Tuning a minibinder against cysteine dioxygenase

The starting design is a helical minibinder of 86 residues, modelled against cysteine dioxygenase from Pseudomonadota.

Target sequence: MTIIEQRDQAVTETVGRVRLIEQQHGVNYDALGKIRDELIDLTRNKEMFPRSSFPITEDGGSAVYRISEDSDHRYALYASVGAVGKSVPPHNHTTWAVIVGVYGDELNRFYQRTDDASTEGYAELEETGSSVVHHGNGVVFLPDDIHAISTDDSEPTVHLHMYGLALDYLHERLVFDQAGKTVKTMSIRTDIQTPVA

Starting binder sequence: MSETLTNLYLYAYMFPPEERKKFLEKVEKERKRVEETGEPPIPFEEFLEKFFKEHPEIYEKHKKKLERYKKLGYTAEALATHLGII

Predicted complex (target, then binder):
């Protein structure tokens, strides 16, 4: 069995266990912790997720690859490739999300809103903590949890992201700008790629 | 805050840290000018054009990426809310 066939089988088995965890325990931090542990186990063998399967773009940019997605678009698994110096503004997911590391370090900053959400387009954020995601750990998010990501490794990062619902179905995600104290609905992401073998 | 300024702040995430700092300095200056004068901000595309004229080396680093997104149908302003967020 090739490494790619081993990956596909492992992903199928992991998604099956994730599905059962959500069905049995619902969406809460304890259940998401179990899902995170499943993804950490999945990525224990880094060779199943080699950098060569998930290249940066030809122009040196970050990329997103769809690894798996159920027929109803749930339990979507992505490889997120972060170019050197990647930075992402604070945002939520409107579904649960779990990130685990494969290659490189990714700083995750966590936020909460401190305004009352009564003024259109306005938001204030307070950073509540941070975590460096690397191989062997991960972070979890409830649908409304807010985080930002940055990298400063000398090489691109590769991390896995799993969502309760696929990215191209998340029409209501919010993106924030802390300096401007603004919030707006994000555009739908349409540039999701297929892994290279 | 105006939609133009909001999108300029978000667009700064296009750039790596040192370039982002230069871009944000220009955005903050424009925000202050708008507050002081009451005039609207210069248009988003005009702002970008001026920035890239002042920093042609930054434009050259990113022009292939910008061309790719343009072929995918993104205007530069629409890209402000798309920039690699997952």
């Amino acid at each position: 069995m090739t490494i790619i066939e081993q990956r596909d089988q492992a992903v199928t088995e992991t998604v099956g266990r994730v599905r059962l965890i959500e069905q049995q325990h619902g969406v809460n931090y304890d259940a998401l912790g179990k899902i995170r542990d499943e993804l950490i186990d999945l990525t224990r063998n880094k060779e199943m997720f080699p950098r060569s399967s998930f290249p940066i773009t030809e122009d040196g940019g970050s990329a997103v690859y769809r690894i798996s997605e159920d027929s109803d678009h749930r339990y979507a698994l992505y490889a997120s490739v972060g170019a050197v110096g990647k930075s992402v503004p604070p945002h939520n997911h409107t579904t649960w999300a779990v990130i685990v590391g494969v290659y490189g370090d990714e700083l995750n900053r966590f936020y909460q809103r401190t305004d009352d959400a009564s003024t259109e387009g306005y938001a204030e954020l307070e950073e509540t903590g941070s975590s460096v995601v690397h191989h062997g750990n991960g972070v979890v998010f409830l649908p409304d949890d807010i985080h930002a990501i940055s990298t400063d490794d000398s090489e691109p990062t590769v991390h896995l992201h799993m969502y309760g619902l696929a990215l191209d179905y998340l029409h209501e995600r919010l993106v924030f700008d802390q300096a401007g104290k603004t919030v707006k609905t994000m555009s739908i992401r349409t540039d999701i790629q297929t892994p290279v073998a | 805050m105006s939609e133009t300024l909001t999108n300029l702040y978000l667009y700064a995430y296009m750039f790596p840290p040192e370039e982002r700092k230069k871009f944000l300095e220009k955005v903050e200056k424009e925000r202050k000018r708008v507050e002081e004068t009451g005039e609207p901000p210069i248009p988003f595309e005009e702002f970008l054009e001026k920035f890239f004229k002042e920093h042609p080396e930054i434009y050259e680093k990113h022009k292939k990426k910008l061309e790719r997104y343009k072929k995918l149908g993104y205007t530069a302003e629409a890209l402000a809310t798309h920039l690699g967020i997952i």

The binder holds on mainly in two places. Its first helix lays T6, Y9, L10 and Y13 across target residues 87 to 89 and 175 to 184, with binder N7 hydrogen bonding to target K184. At the other end, binder I85 and I86 settle among target residues that include V64, H91, H161, Y163 and L167. Helix 5 adds contacts along the way, and binder R68 in helix 4 forms a salt bridge with target D59.

All structures and effects here are computed predictions, judged at the interface, rather than measurements. Each mutant is made from, and compared with, the best design so far, called the parent sequence.

1. Q: What does Y to M at position 13 do?
A: It brings a large predicted loss. In the parent sequence, this helix 1 tyrosine rests on target S87, V88 and P89, while the mutant cannot be placed reliably on the target. Aromatic rings stack well on proline, and a flexible methionine probably makes a poor substitute.

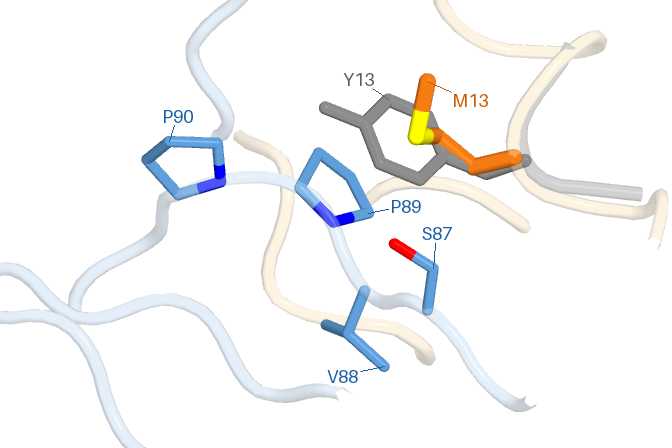
Y to M at position 13, laid onto the parent pose, with the old side chain gray, the new one orange, and target S87, V88, P89 and P90 blue. Each close-up shows one of several predicted models, with close polar atoms joined by dashes; the text goes by what most predictions agree on, which may be fewer bonds.

2. Q: How about N to D at position 7 with L to E at position 10?
A: The predicted loss is large. Binder N7 normally hydrogen bonds to target K184, and binder L10 lies against target P89, V175 and K184. With both mutated, no dependable binding arrangement emerges. Burying a charge where leucine sits could cost more than the nearby lysine repays, though the two mutations are not tested separately.

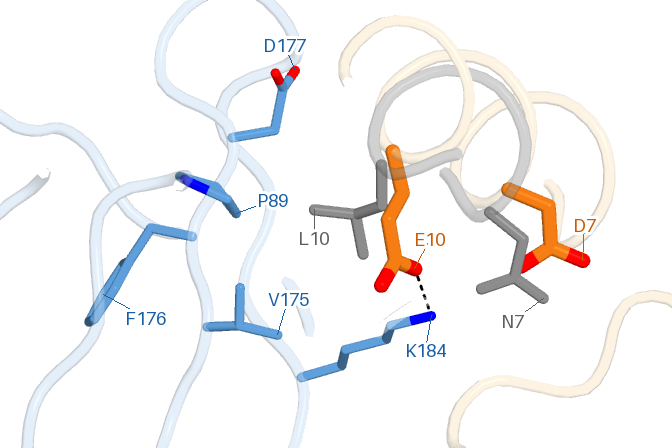
N to D at position 7 and L to E at position 10, with target P89, V175, F176, D177 and K184.

3. Q: What follows from E to Y at position 3?
A: A large predicted loss follows. Binder E3 only grazes target K184, yet the mutant's placement becomes uncertain. The glutamate may offer charge attraction or steady the start of helix 1, but so faint a contact does not explain the result.

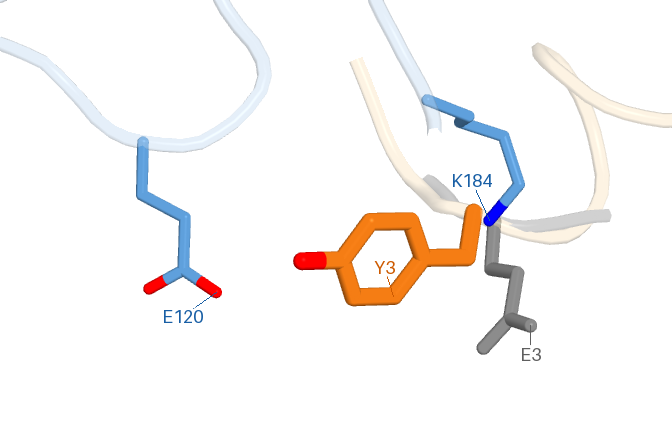
E to Y at position 3, with target E120 and K184.

4. Q: What if Y to F at position 9 accompanies Y to M at position 13?
A: This pair gives a large predicted loss. Binder Y9 lies on target D177 and A179, and binder Y13 on the target loop around P89, but the mutant has no trustworthy fit. Since the methionine alone has the same effect, we learn little about removing the hydroxyl at position 9.

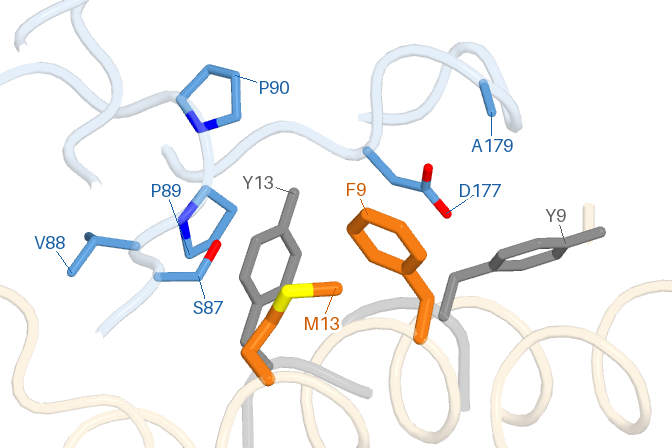
Y to F at position 9 and Y to M at position 13, with target S87 to P90, D177 and A179.

5. Q: How does H to F at position 82 fare?
A: It earns a predicted gain and becomes the parent sequence. In helix 5, binder H82 leans on target R189 and hydrogen bonds to target D191, whereas phenylalanine makes no lasting contact. Elsewhere, binder Y13 gains a hydrogen bond to target D177, and binder A80 and T81 meet target M186 and D191, respectively. Some contacts go, including the bond from binder Y74 to target T190. The benefit seems indirect, perhaps a reseating of the binder.

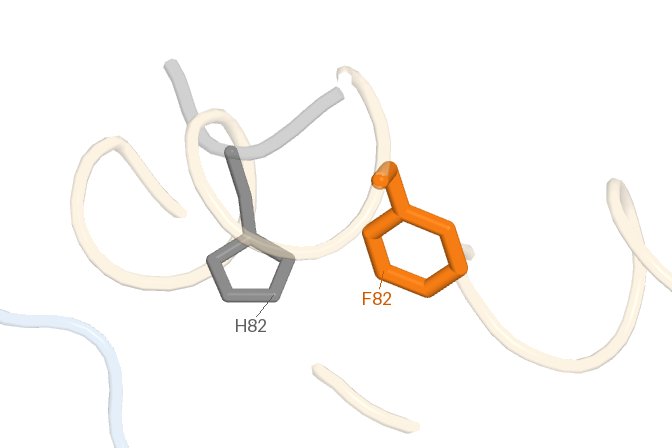
H to F at position 82, with the old binder laid onto the new pose and no target residue close enough to draw.

6. Q: What comes of A to M at position 76 plus A to L at position 80?
A: The prediction is essentially unchanged, so neither is kept. Binder M76 trades the alanine's backbone hydrogen bond to target S187 for packing against target K184 and S187. Binder L80 keeps the contact with target M186 and also reaches S187. More contact along helix 5 does not automatically make a better design.

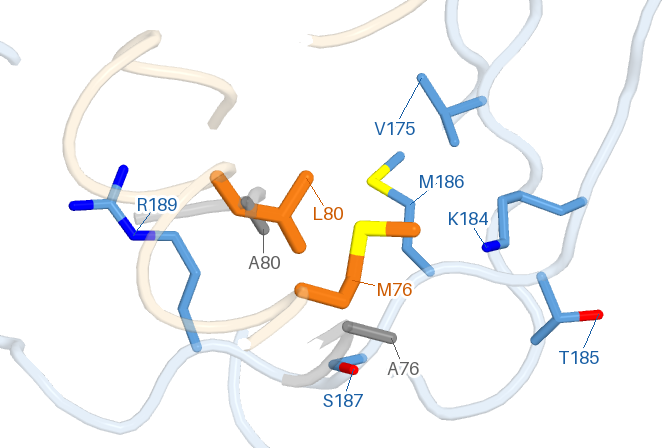
A to M at position 76 and A to L at position 80, with target V175, K184 to S187 and R189.

7. Q: With binder F82 in place, what does Y to M at position 13 do?
A: The result is a large predicted loss. Here the tyrosine touches target V88, P89 and D177 and hydrogen bonds to D177. Methionine reaches only target S87 and P89. This suggests that tyrosine earns its place by spanning the target's loop and the strand carrying D177.

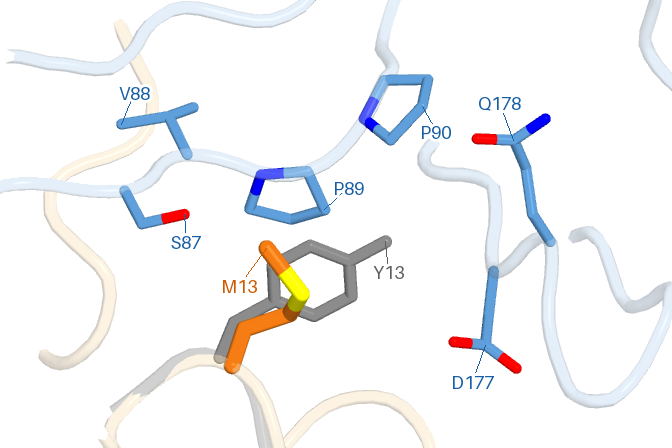
Y to M at position 13, with target S87 to P90, D177 and Q178.

8. Q: What is the effect of L to Q at position 79?
A: It is a predicted loss. Neither side chain stays in touch with the target. Binder I85 and I86 pick up contacts, but binder Y13 loses its hydrogen bond to target D177, and binder A80 leaves target M186. Leucine may support helix 5 from within the binder in a way that polar glutamine cannot.

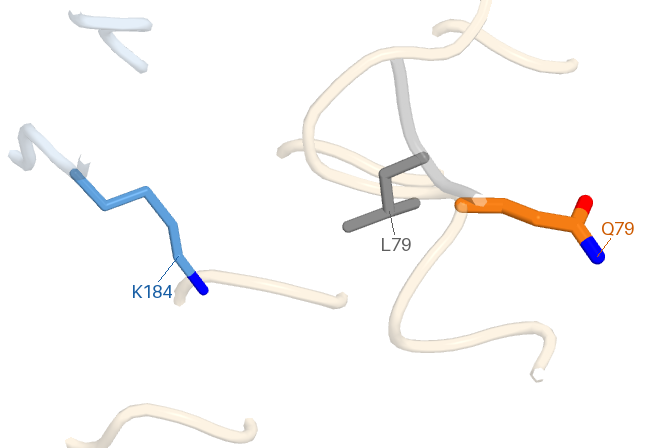
L to Q at position 79, with target K184.

9. Q: What about L to I at position 66?
A: A predicted gain makes this mutant the parent sequence. The helix 4 residue has no regular contact with the target before or after, so the interface offers no explanation. Isoleucine branches closer to the backbone and may alter the binder's own packing.

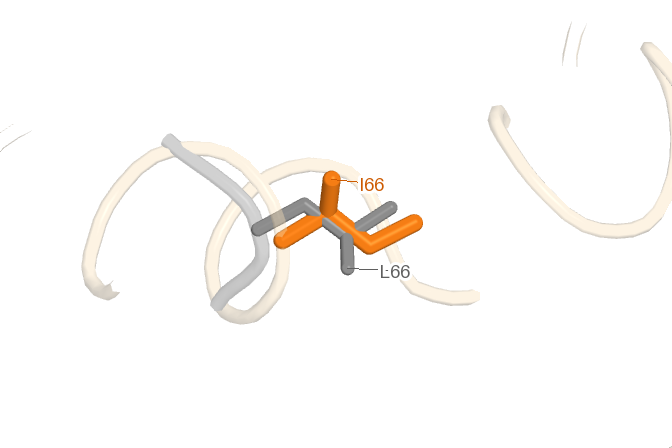
L to I at position 66, with no target residue near enough to show.

10. Q: How do K to E at position 50 and F to H at position 82 work out?
A: Together they cause a large predicted loss. Neither position engages the target consistently, and the restored histidine does not recover its original contacts. In helix 1, binder T6, L10 and Y13 lose their packing with target T182, K184 and D177, respectively. Undoing the gain at position 82 plausibly contributes, but so might the charge reversal in helix 3.

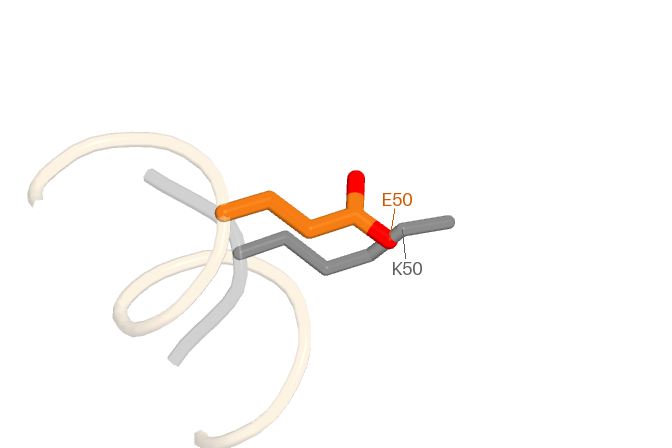
K to E at position 50, with no target residue in drawing range.

11. Q: What happens with A to I at position 80 and T to E at position 81?
A: The pair yields a predicted gain, and both join the parent sequence. Where alanine merely brushes target M186 and S187, binder I80 rests against target M186 and R189, whose long side chains offer nonpolar surface. Binder E81 touches target D191 as threonine does, though it brings two negative charges together. The added packing may outweigh that repulsion, but neither mutation can take sole credit.

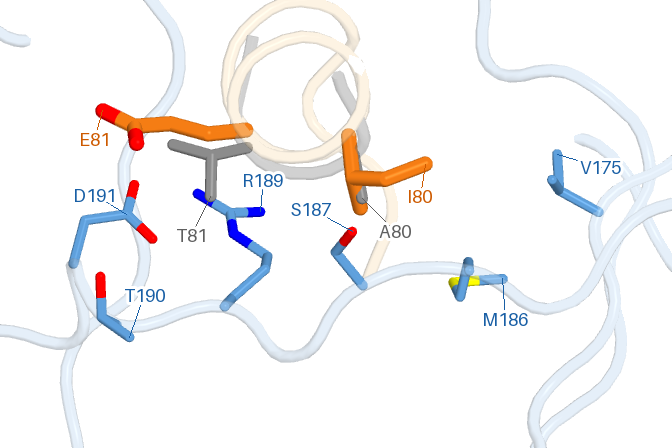
A to I at position 80 and T to E at position 81, with target M186, S187, R189, T190 and D191.

12. Q: How does the design respond to N to H at position 7?
A: It takes a large predicted loss. The hydrogen bond from binder N7 to target K184 disappears, and histidine finds no replacement. Binder Y13 also leaves target D177, and binder R31 loses its bond to the backbone of target G180. The small amide probably has a reach and geometry that the bulkier ring cannot match.

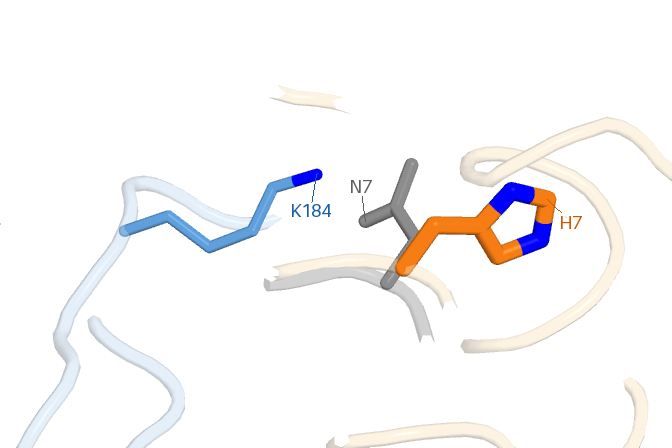
N to H at position 7, with target K184.

13. Q: What does R to L at position 20 do?
A: It is neutral in the prediction, and arginine stays. Binder R20, in helix 2, hydrogen bonds to target S87, while leucine has no settled partner. Binder Y13 gains a bond to the backbone of target Q178, so the lost interaction may be either dispensable or offset.

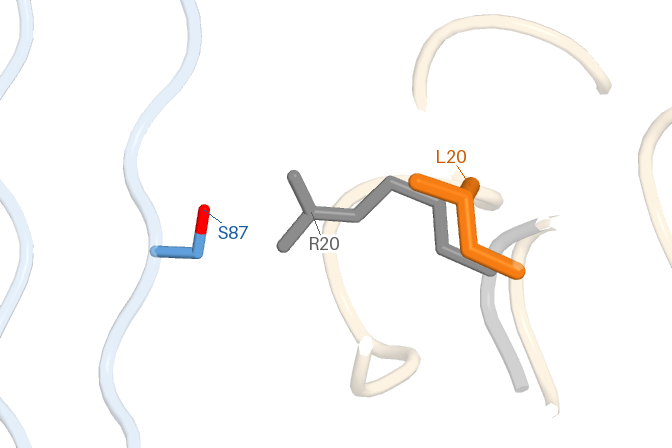
R to L at position 20, with target S87.

14. Q: And H to N at position 62?
A: There is no appreciable predicted change, so the parent sequence stands. Neither residue in this helix 4 position holds a contact with the target, which fits a tolerated exchange of polar side chains.

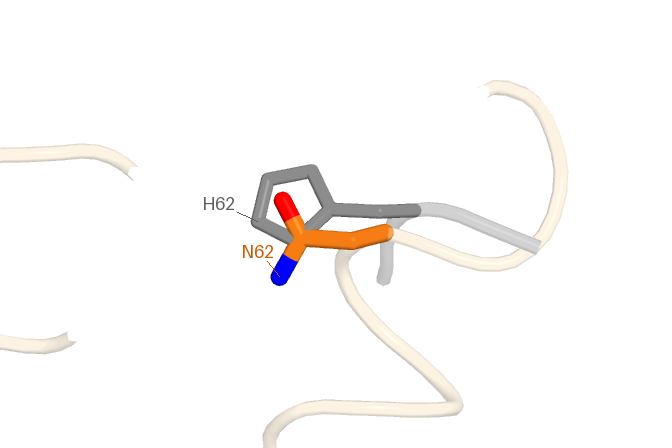
H to N at position 62, with no target residue close enough to appear.

15. Q: What results from R to D at position 68 with I to W at position 86?
A: The mutant shows a large predicted loss. Binder D68 replaces a salt bridge to target D59 with a like charge beside it. Binder W86 still touches target V64, S80 and L167, but gives up the isoleucine's contacts with target H161 and Y163 and spreads to S62, A63 and R189. Charge repulsion and an oversized ring are both plausible causes, and this mutant cannot separate them.

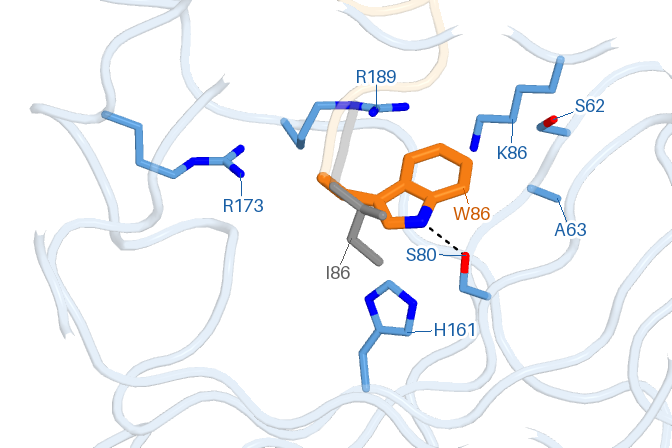
I to W at position 86, with target S62, A63, S80, H161, R173 and R189.

16. Q: How does A to L at position 76 turn out?
A: It ends in a predicted loss. Alanine only skims target K184 and S187, whereas leucine presses against K184. Binder Y13 shifts from target P90 and D177 toward S87 and V88, and binder R31 lets go of target G180. Extra bulk may nudge the binder aside, although methionine here is tolerated alongside leucine at position 80, so shape or context probably matters too.

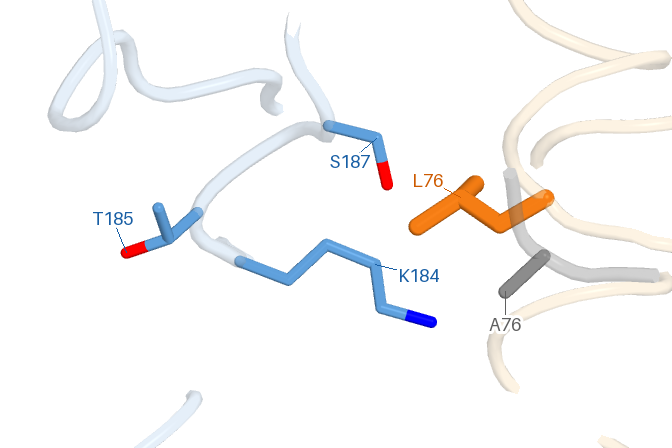
A to L at position 76, with target K184, T185 and S187.

17. Q: What does E to K at position 81 bring?
A: The prediction stays about level, and glutamate remains. Lysine still touches target D191 and removes the like-charge pairing, but forms no salt bridge. Meanwhile binder R68 swaps its salt bridge with target D59 for a bond to that residue's backbone, and binder I80 leaves target R189. Either charge matters little here or these changes cancel.

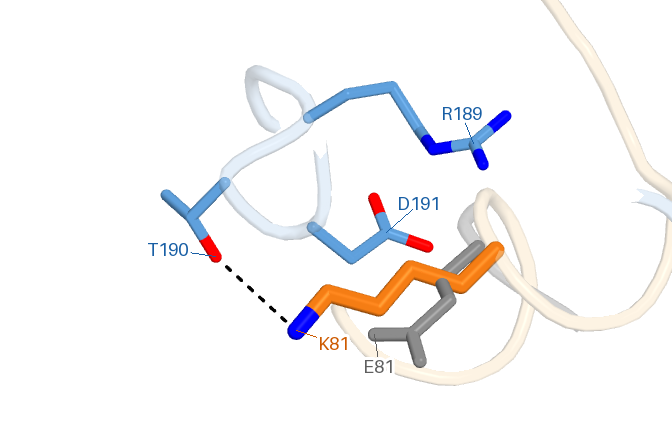
E to K at position 81, with target R189, T190 and D191.

The best design overall is mutant 11, a large predicted gain over the start, with a confidently modelled interface. It carries L to I at position 66, A to I at position 80, T to E at position 81 and H to F at position 82.

Final binder sequence: MSETLTNLYLYAYMFPPEERKKFLEKVEKERKRVEETGEPPIPFEEFLEKFFKEHPEIYEKHKKKIERYKKLGYTAEALIEFLGII

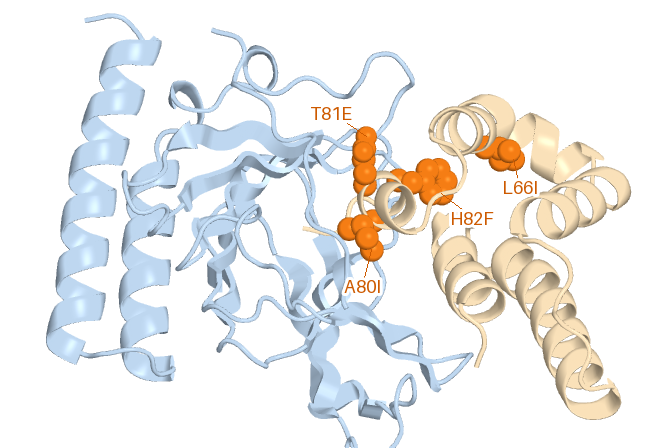
The whole final complex, with the target pale blue, the binder pale orange, and side chains that differ from the start as orange spheres.

So what does this target want? In helix 1, the predictions favor a tyrosine at binder position 13 to span target P89 and D177, and a small amide at position 7 to hydrogen bond with target K184. They also appear to favor a nonpolar residue at binder position 10 against target P89 and V175, a positive charge at 68 opposite target D59, and aliphatic side chains at 85 and 86 near target H91 and Y163. That evidence is less direct, since 10, 68 and 86 change only in pairs and 85 is never varied.

In helix 5, the predictions favor binder I80 against target M186 and R189, introduced together with a long charged residue at 81, where either sign serves. Binder positions with little or no target contact count as well, with E3, I66, A76, L79 and F82 each preferred to the single substitution compared with it. The changes to avoid are methionine at 13, histidine at 7, tyrosine at 3, leucine at 76 and glutamine at 79, along with paired acids at 7 and 10, and aspartate at 68 combined with tryptophan at 86.